# Nanobody design against a Teredinibacter globin

Target, a globin from Teredinibacter: MNHSADFNDSFERNISNNYEMFFQAFYESFQAKSPEIKAVFQNTEKSRRHEMLEDSILMLMECSLNHAPSEHICRLAEFHRERGIPEAMYDVWLESLVETLYRLDAEFTAAEEEAWRAVLLPGISYMRQHAY

Starting nanobody, numbered sequentially along the chain: QVQLVESGGGLVRTGGSLRLSCAASGSIYGPNRMKWYRQAPGLQREWIATIRYRIPPEYASSVEGRFTGSRENEETVYLYLNNLEPEDTAVYYCEVTDAIDGETYWGQGTQVTVSS

Predicted complex (target, then binder):
């Protein structure tokens, strides 16, 4: 199993080559999950929201590549703690992301889903452990 | 604690080329985007390019096809200015936004002067 190749191929299709549509669809899905989530972003410009998602994915990728929590993830965990972001929101975030991949990418596979989870979960687990 | 330094500006003739660079130093959280702006005398600062990690760069219509951005490494990006015209005369700035708190950092700028 080469999670790196499956992740990179689907990342290129969806993030690198479909940036605006992907991030717009993600936030439509994520904000629809609850009024609490919608409220988090109600005063955030669209372009800034897209940058936040982009940066979140990249920071989580860094953790996976390094096999260790990064300084960035530590800062992010503290930022979420200060803002009172509930632990369950990480699960909703990850599921919304996977949902969007399946919805927009006709080539997206179960192997690619497994790769995305393998790449993103280590950093998410770190944040849970240190925020809550 | 984030510092950005632009370089590579100078005087060039119409039709000429320059390579600008932007180097980041210090702790940079989320350096996946470096943006280029320019400010001509008496005008507002104008966005011209966004250079990203693993995502194709974006350009303002005023420079698309003539300017090309590239990433040297995690701390350094270049902007290649080709087919320069006097209207491209400006101070060129790079900009980074902290990924977590959204704070924006600017370099002090590098002057580009295009003579006829």
């Amino acid at each position: 199993m080469n999670h790196s190749a499956d992740f990179n191929d689907s990342f290129e299709r969806n993030i690198s080559n479909n940036y605006e549509m992907f991030f717009q669809a993600f936030y439509e899905s994520f904000q629809a999950k609850s009024p609490e989530i919608k409220a988090v972003f109600q005063n955030t410009e669209k372009s800034r929201r897209h940058e936040m998602l982009e940066d979140s994915i990249l920071m989580l990728m860094e953790c996976s590549l390094n096999h260790a929590p990064s300084e960035h993830i530590c800062r992010l965990a503290e930022f979420h703690r200060e803002r009172g972001i509930p632990e369950a929101m990480y699960d909703v975030w990850l599921e919304s992301l996977v949902e969007t991949l399946y919805r927009l990418d006709a080539e997206f596979t179960a192997a690619e889903e497994e790769a995305w989870r393998a790449v993103l979960l280590p950093g998410i687990s770190y944040m849970r452990q240190h925020a809550y | 604690q984030v510092q950005l330094v632009e370089s590579g500006g100078g005087l060039v003739r119409t039709g000429g080329s320059l390579r600008l660079s932007c180097a980041a130093s210090g702790s940079i959280y989320g350096p996946n985007r470096m943006k280029w702006y320019r400010q001509a005398p008496g005008l507002q600062r104008e966005w011209i390019a966004t250079i990203r990690y693993r995502i194709p760069p974006e350009y303002a219509s005023s420079v698309e096809g003539r300017f090309t951005g590239s990433r040297e490494n995690e701390e350094t990006v270049y902007l290649y200015l080709n087919n320069l015209e006097p209207e491209d005369t400006a101070v060129y700035y790079c900009e980074v936004t902290d990924a977590i708190d959204g704070e924006t950092y600017w370099g002090q700028g590098t002057q580009v002067t295009v003579s006829s």

All structures and binding effects described here were computed, and none was measured.

1. The binder received glutamate in place of Tyr29 in CDR1 and tyrosine in place of Arg52 in CDR2. Tyr29 had rested against target His72, and Arg52 had formed a salt bridge with target Glu54. Applied to the starting template, the swaps were predicted to disfavor binding strongly. No reliable pose emerged, although losing the charge pair may have contributed.

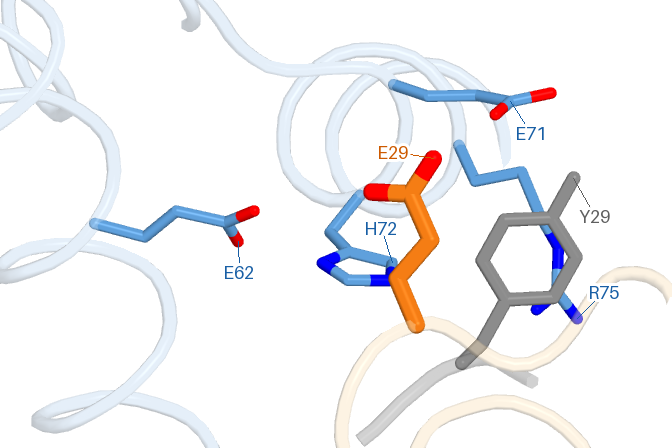
Glutamate in place of Tyr29, overlaid on the template's pose near target His72 and Arg75, with the old side chain gray, the new one orange and target residues blue. In every panel, a dashed line is a polar contact in that particular model; a bond that most other predictions lack is treated as absent in the text.

2. Glycine went in place of Pro31, lysine in place of Pro56 and aspartate in place of Glu58. Pro31 had no steady contact, Pro56 touched target Ser16, and Glu58 lay near target Glu20. Predicted affinity rose, and this variant became the template. Lys56 formed a backbone-to-backbone hydrogen bond with Ser16, while Gly31 and Asp58 made no lasting contact. Binder Tyr29 also reached target Asp55, Leu58 and Met59. Replacing proline, which lacks a backbone NH, and easing repulsion from Glu20 may both have helped.

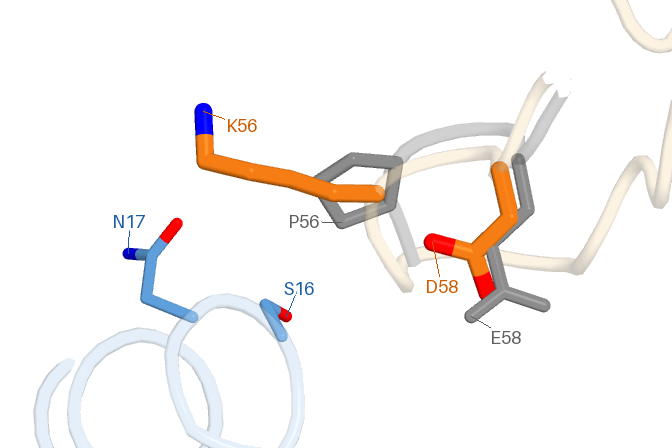
Lysine in place of Pro56 and aspartate in place of Glu58, with target Ser16 and Asn17.

3. This trial put leucine in place of Ser27, which grazed target His72 and Arg75, and aspartate in place of CDR3's Ile100, which lay against target Arg75, Leu76 and Phe79. Versus the template, the variant was modelled as a much weaker binder. Leu27 made no steady contact. Asp100 paired with Arg75 but left Leu76 and Phe79, and binder Asp98 lost its own bridge to Arg75. A carboxylate probably suited this hydrophobic patch poorly.

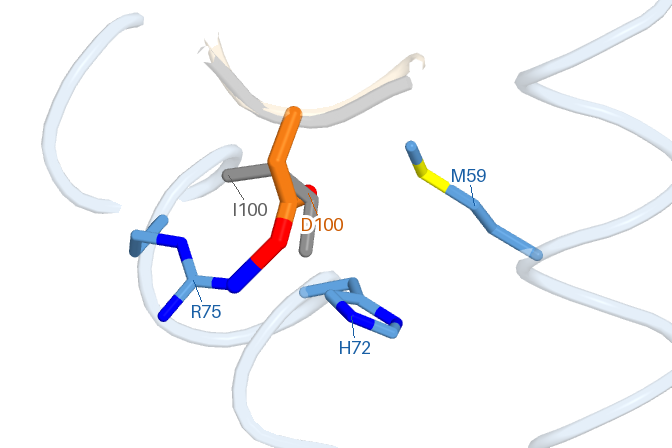
Aspartate in place of Ile100, with the template overlaid on the new pose near target Met59, His72 and Arg75.

4. The swaps were leucine in place of Tyr29, histidine in place of Arg33 and lysine in place of Arg52. On the target, Tyr29 had covered Asp55, Leu58, Met59 and His72, Arg33 had bridged Glu51, Glu54 and Asp55, and Arg52 had met Tyr19 and Glu54. Following these swaps, the binder was expected to bind far more weakly. His33 kept some packing but no salt bridges, and Leu29 and Lys52 only brushed the surface. Lost charge pairing was a likely cause.

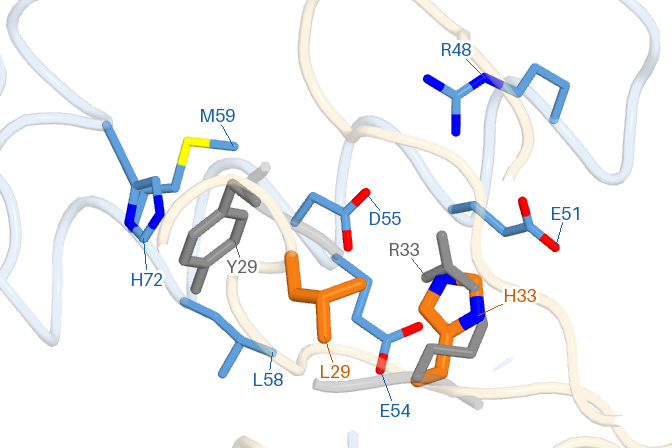
Histidine in place of Arg33 and leucine in place of Tyr29, with target Glu51, Glu54, Asp55 and His72.

5. The binder took serine in place of Tyr29, aspartate in place of Asn32, glutamine in place of Arg33 and phenylalanine in place of Ile100. Tyr29 and Asn32 had shared target Leu58, Arg33 had held the acidic cluster, and Ile100 the hydrophobic patch. Predicted binding went down sharply. There was no dependable pose, but removing a positive charge and adding a negative one near target carboxylates probably hurt.

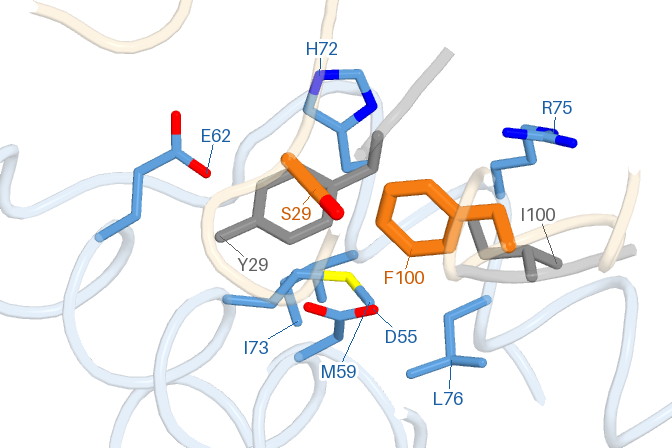
Phenylalanine in place of Ile100 and serine in place of Tyr29, overlaid on the template's pose near target Met59, His72 and Leu76.

6. Aspartate went in place of Asn32, histidine in place of Arg33, tryptophan in place of Arg52 and glutamine in place of Asp101. Asn32 had touched target Leu58, both arginines had bridged target Glu54, and Asp101 had paired with target Arg75. Applied to the template, the set heavily disfavored binding in the prediction. The binder could not be placed with confidence, perhaps because salt bridges were removed from all three loops.

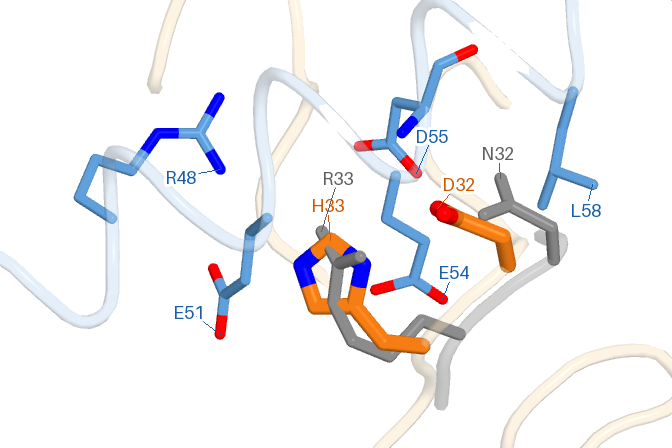
Histidine in place of Arg33 and aspartate in place of Asn32, overlaid on the template's pose near target Glu51, Glu54 and Asp55.

7. This trial combined phenylalanine in place of Tyr29, alanine in place of Arg33, isoleucine in place of Arg54 and serine in place of Thr97. On the target, Tyr29 had hydrogen-bonded to the Met59 backbone, Arg33 had bridged the acids, Arg54 had engaged Asn8, Phe11 and Ser16, and Thr97 had grazed Arg48. Computed affinity sank far below the template's. The pose was uncertain, leaving the loss of both arginines as only a plausible explanation.

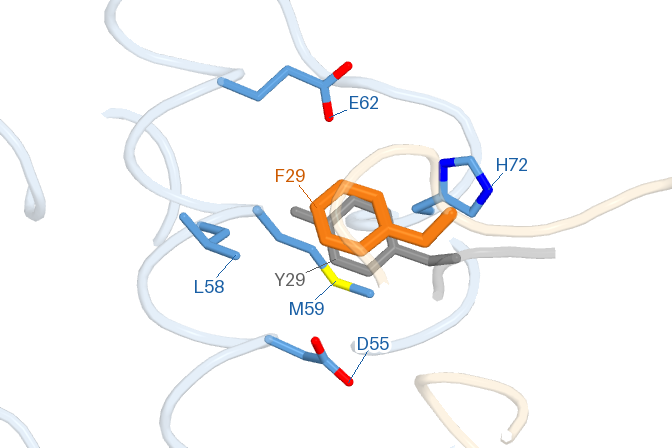
Phenylalanine in place of Tyr29, with target Leu58, Met59 and His72.

8. The swaps were asparagine in place of Arg33, serine in place of Arg54, glutamate in place of Ile55 and serine in place of Lys56. Arg33 had paired with the acids, and the other three had met target Ser16, with Ile55 also against target Ile15, Tyr19 and Glu54. Versus the template, this was predicted to be a far weaker binder. No trustworthy pose resulted. The shift toward negative charge probably clashed with the acidic surface.

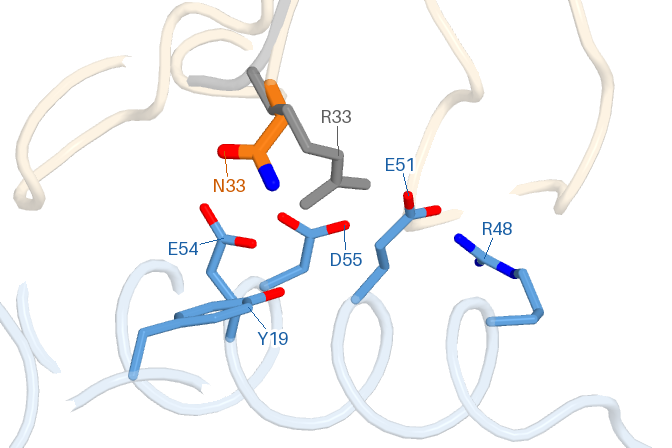
Asparagine in place of Arg33, overlaid on the template's pose near target Glu51, Glu54 and Asp55.

9. The binder received serine in place of Tyr29, glycine in place of Arg54, proline in place of Ala99 and valine in place of Ile100. Their target partners had included Met59, Phe11, Arg48 and Leu76, respectively. Following the swaps, the binder bound more weakly in the model. Val100 kept the hydrophobic contacts and Pro99 met target Asp55, Met59 and His72, but Ser29 and Gly54 hardly reached the target. Binder Lys56 also lost its backbone bond, suggesting a loosened CDR2.

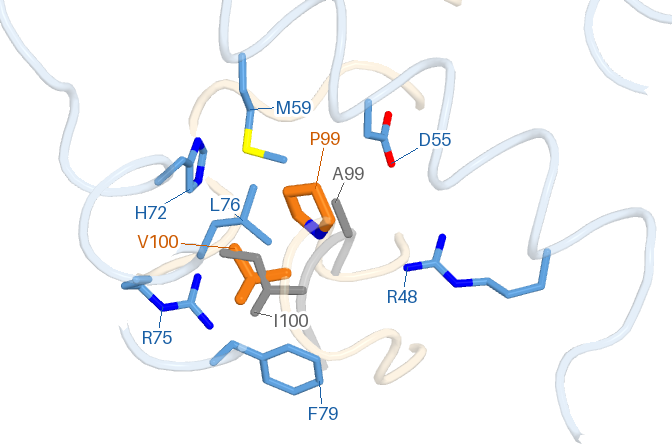
Valine in place of Ile100 and proline in place of Ala99, with target Asp55, Leu76 and Phe79.

10. Tryptophan went in place of Tyr29, glutamine in place of Arg52 and methionine in place of Arg54. The old residues had bonded to target Met59, Glu54 and Asn8, respectively. Predicted binding went down steeply. Trp29 only skimmed target His72, Gln52 hydrogen-bonded to Glu54, and Met54 lay on target Leu58 and Met61. Neutral side chains apparently could not make up for the arginines, though Trp29 may have contributed.

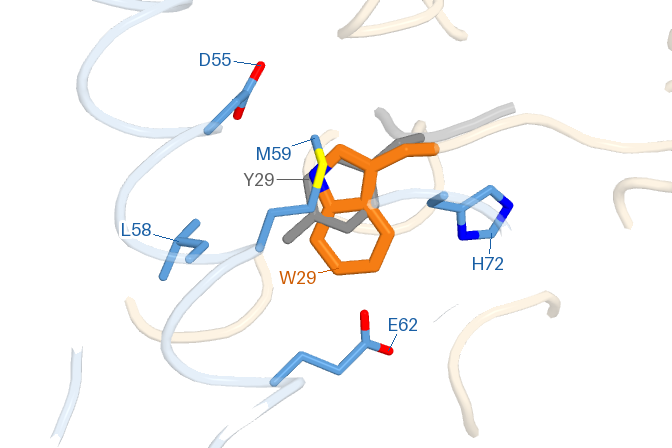
Tryptophan in place of Tyr29, with target Leu58, Met59 and His72.

11. This trial put proline in place of Arg33, the acidic cluster's partner, and lysine in place of Arg54, which touched target Asn8, Phe11 and Ser16. Applied to the template, the pair was computed to disfavor binding greatly. No pose was reliable enough to read. Proline cannot form salt bridges and may have distorted CDR1, while lysine lacks arginine's flat, hydrogen-bonding guanidinium group.

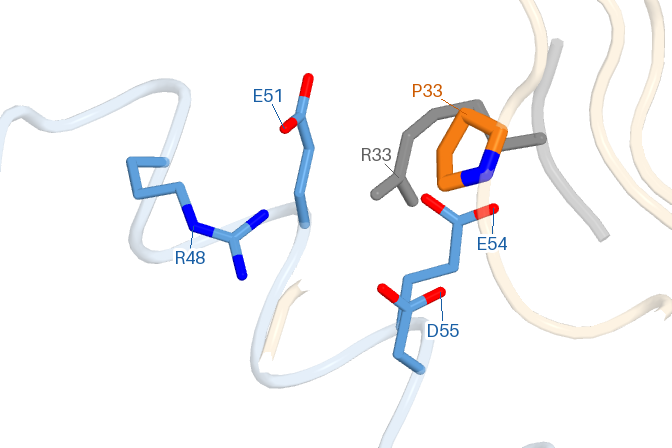
Proline in place of Arg33, overlaid on the template's pose near target Glu51, Glu54 and Asp55.

12. The swaps were serine in place of Tyr29, arginine in place of Tyr53, aspartate in place of Pro57 and serine in place of Thr97. Both tyrosines had touched target Leu58, Pro57 had no steady partner, and Thr97 had grazed target Arg48. Predicted affinity rose above the template's, and the variant replaced it. Ser29 met target His72 and hydrogen-bonded to target Arg75, while the other new residues made no lasting contact. Binder Arg52 and Lys56 gained contacts with target Tyr19, and Arg54 with Leu58, so CDR2 may have settled more closely.

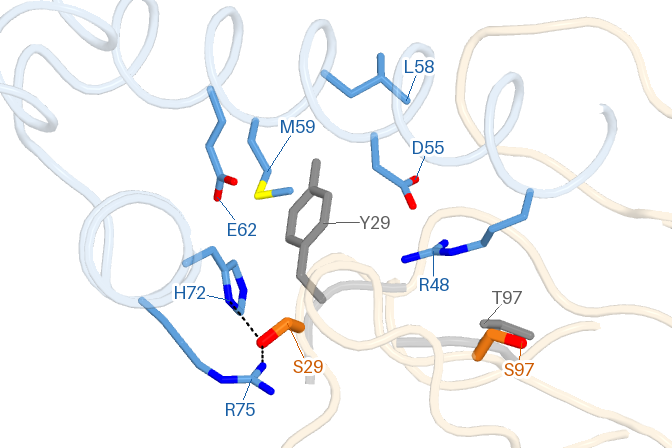
Serine in place of both Tyr29 and Thr97, with target Arg48, His72 and Arg75.

13. The binder took arginine in place of Met34, which had no steady contact, and threonine in place of Asp101, which bridged target Arg75. Versus the template, the variant was the stronger predicted binder and was carried forward. Arg34 found no stable partner, Thr101 only brushed target Arg48 and Arg75, and binder Ala99 lost its hydrogen bond to Arg48. The contacts did not explain the gain.

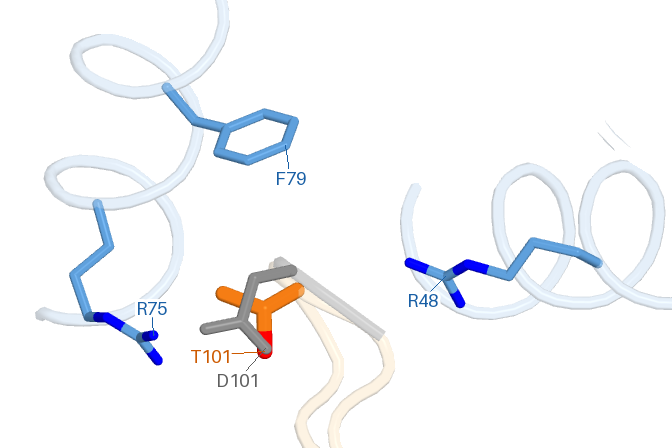
Threonine in place of Asp101, with target Arg48, Arg75 and Phe79.

14. Asparagine went in place of Arg33, lysine in place of Arg54 and arginine in place of Ile100. On the target, these had held the acidic cluster, the Asn8 and Phe11 region, and the hydrophobic patch, respectively. Following the swaps, the binder was expected to bind much more weakly. The pose shifted: Asn33 met target Glu51, Lys54 kept only target Leu58, and Arg100 bridged target Asp55. That bridge probably could not offset those lost at binder positions 33 and 52.

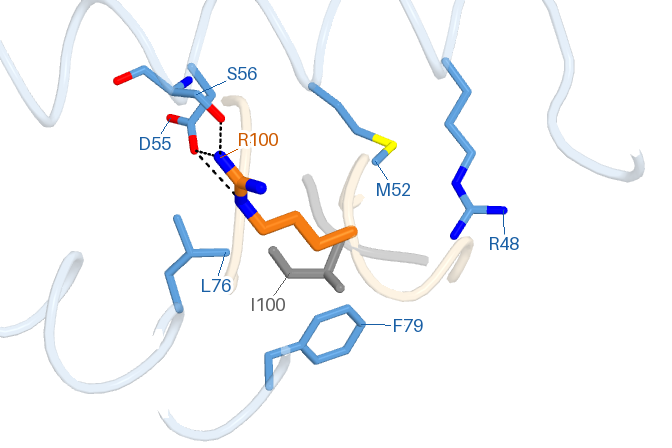
Arginine in place of Ile100, with the template overlaid on the new pose near target Asp55, Ser56 and Leu76.

15. This trial put serine in place of both Arg52 and Ile55, and lysine in place of Ala99. Arg52 and Ile55 had shared target Tyr19 and Glu54, Ile55 also reached target Phe11 and Ile15, and Ala99 touched target Asp55. Modelled binding went far down. Ser52 lost contact, Ser55 only hydrogen-bonded to Glu54, and Lys99 added target Met59 and His72. The serines were probably too small and polar to fill CDR2's site.

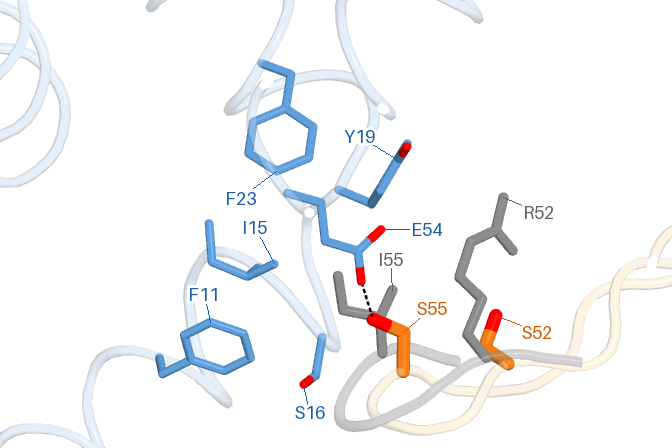
Serine in place of both Ile55 and Arg52, with target Phe11, Ile15, Tyr19 and Glu54.

16. The swaps were tyrosine in place of Arg54, glutamate in place of Thr101 and lysine in place of Gly102. Arg54 had engaged target Asn8, Phe11, Ser16 and Leu58, and the others had grazed target Arg48. Applied to the template, they were predicted to disfavor binding. Tyr54 kept all but the Asn8 bond, Glu101 took over target Arg75 from binder Asp98, and Lys102 lay against Arg48. The missing bond and the new repulsion may each have counted.

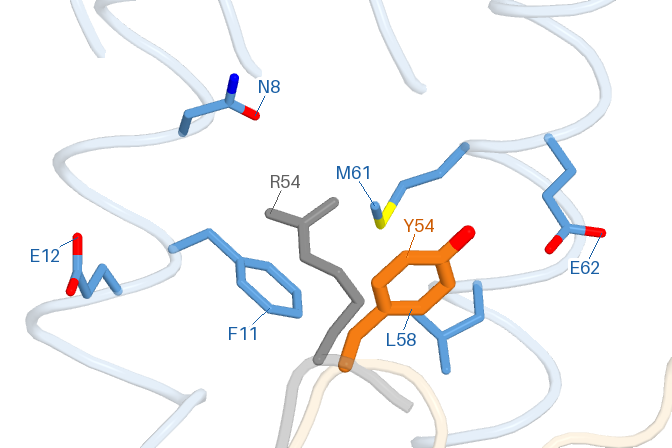
Tyrosine in place of Arg54, with target Asn8, Phe11 and Leu58.

17. The binder received tryptophan in place of Asn32, tyrosine in place of Asp98 and serine in place of Thr101. Asn32 had met target Asp55 and Leu58, while Asp98 had bridged target Arg75 and Thr101 had brushed it. Predicted affinity stayed about level, and the template was kept. Trp32 spread onto target Met59 and His72, Tyr98 also met His72, and Ser101 made only glancing contact. Added packing may have balanced the lost polar bonds.

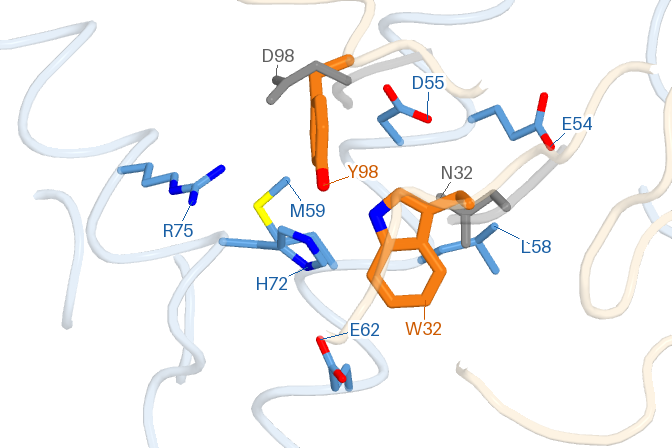
Tryptophan in place of Asn32 and tyrosine in place of Asp98, with target Asp55, Leu58, Met59 and His72.

The best design came from trial 13 and carried the swaps of trials 2, 12 and 13. It had a confidently modelled interface and was predicted to bind far better than the starting nanobody.

Final sequence: QVQLVESGGGLVRTGGSLRLSCAASGSISGGNRRKWYRQAPGLQREWIATIRRRIKDDYASSVEGRFTGSRENEETVYLYLNNLEPEDTAVYYCEVSDAITGETYWGQGTQVTVSS

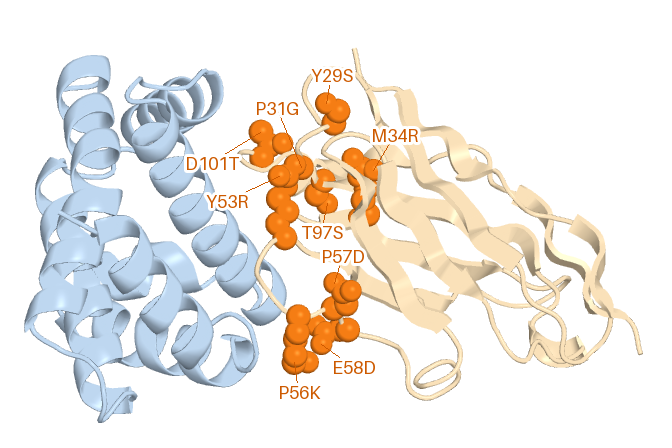
The final complex, with the target pale blue, the binder pale orange and side chains that differ from the start as orange spheres.

The predictions favored positive charge facing target Glu51, Glu54 and Asp55, supplied by binder Arg33, Lys35 and Arg52. They also favored arginine at binder position 54, reaching target Asn8 and Phe11. Branched hydrophobic side chains suited both flanks, with binder Ile55 against target Phe11, Ile15 and Tyr19, and binder Ile100 against target Met59, Leu76 and Phe79.

The gains came from changes around this core, including a non-proline residue at binder position 56 that could bond to the backbone of target Ser16. Binder Tyr29, Tyr53 and Asp101 were replaceable. The predictions argued against replacing binder Arg33, Arg52 or Arg54, and against polar or charged side chains at positions 55 and 100. Every trial combined several swaps, so these preferences remained inferences from the series as a whole.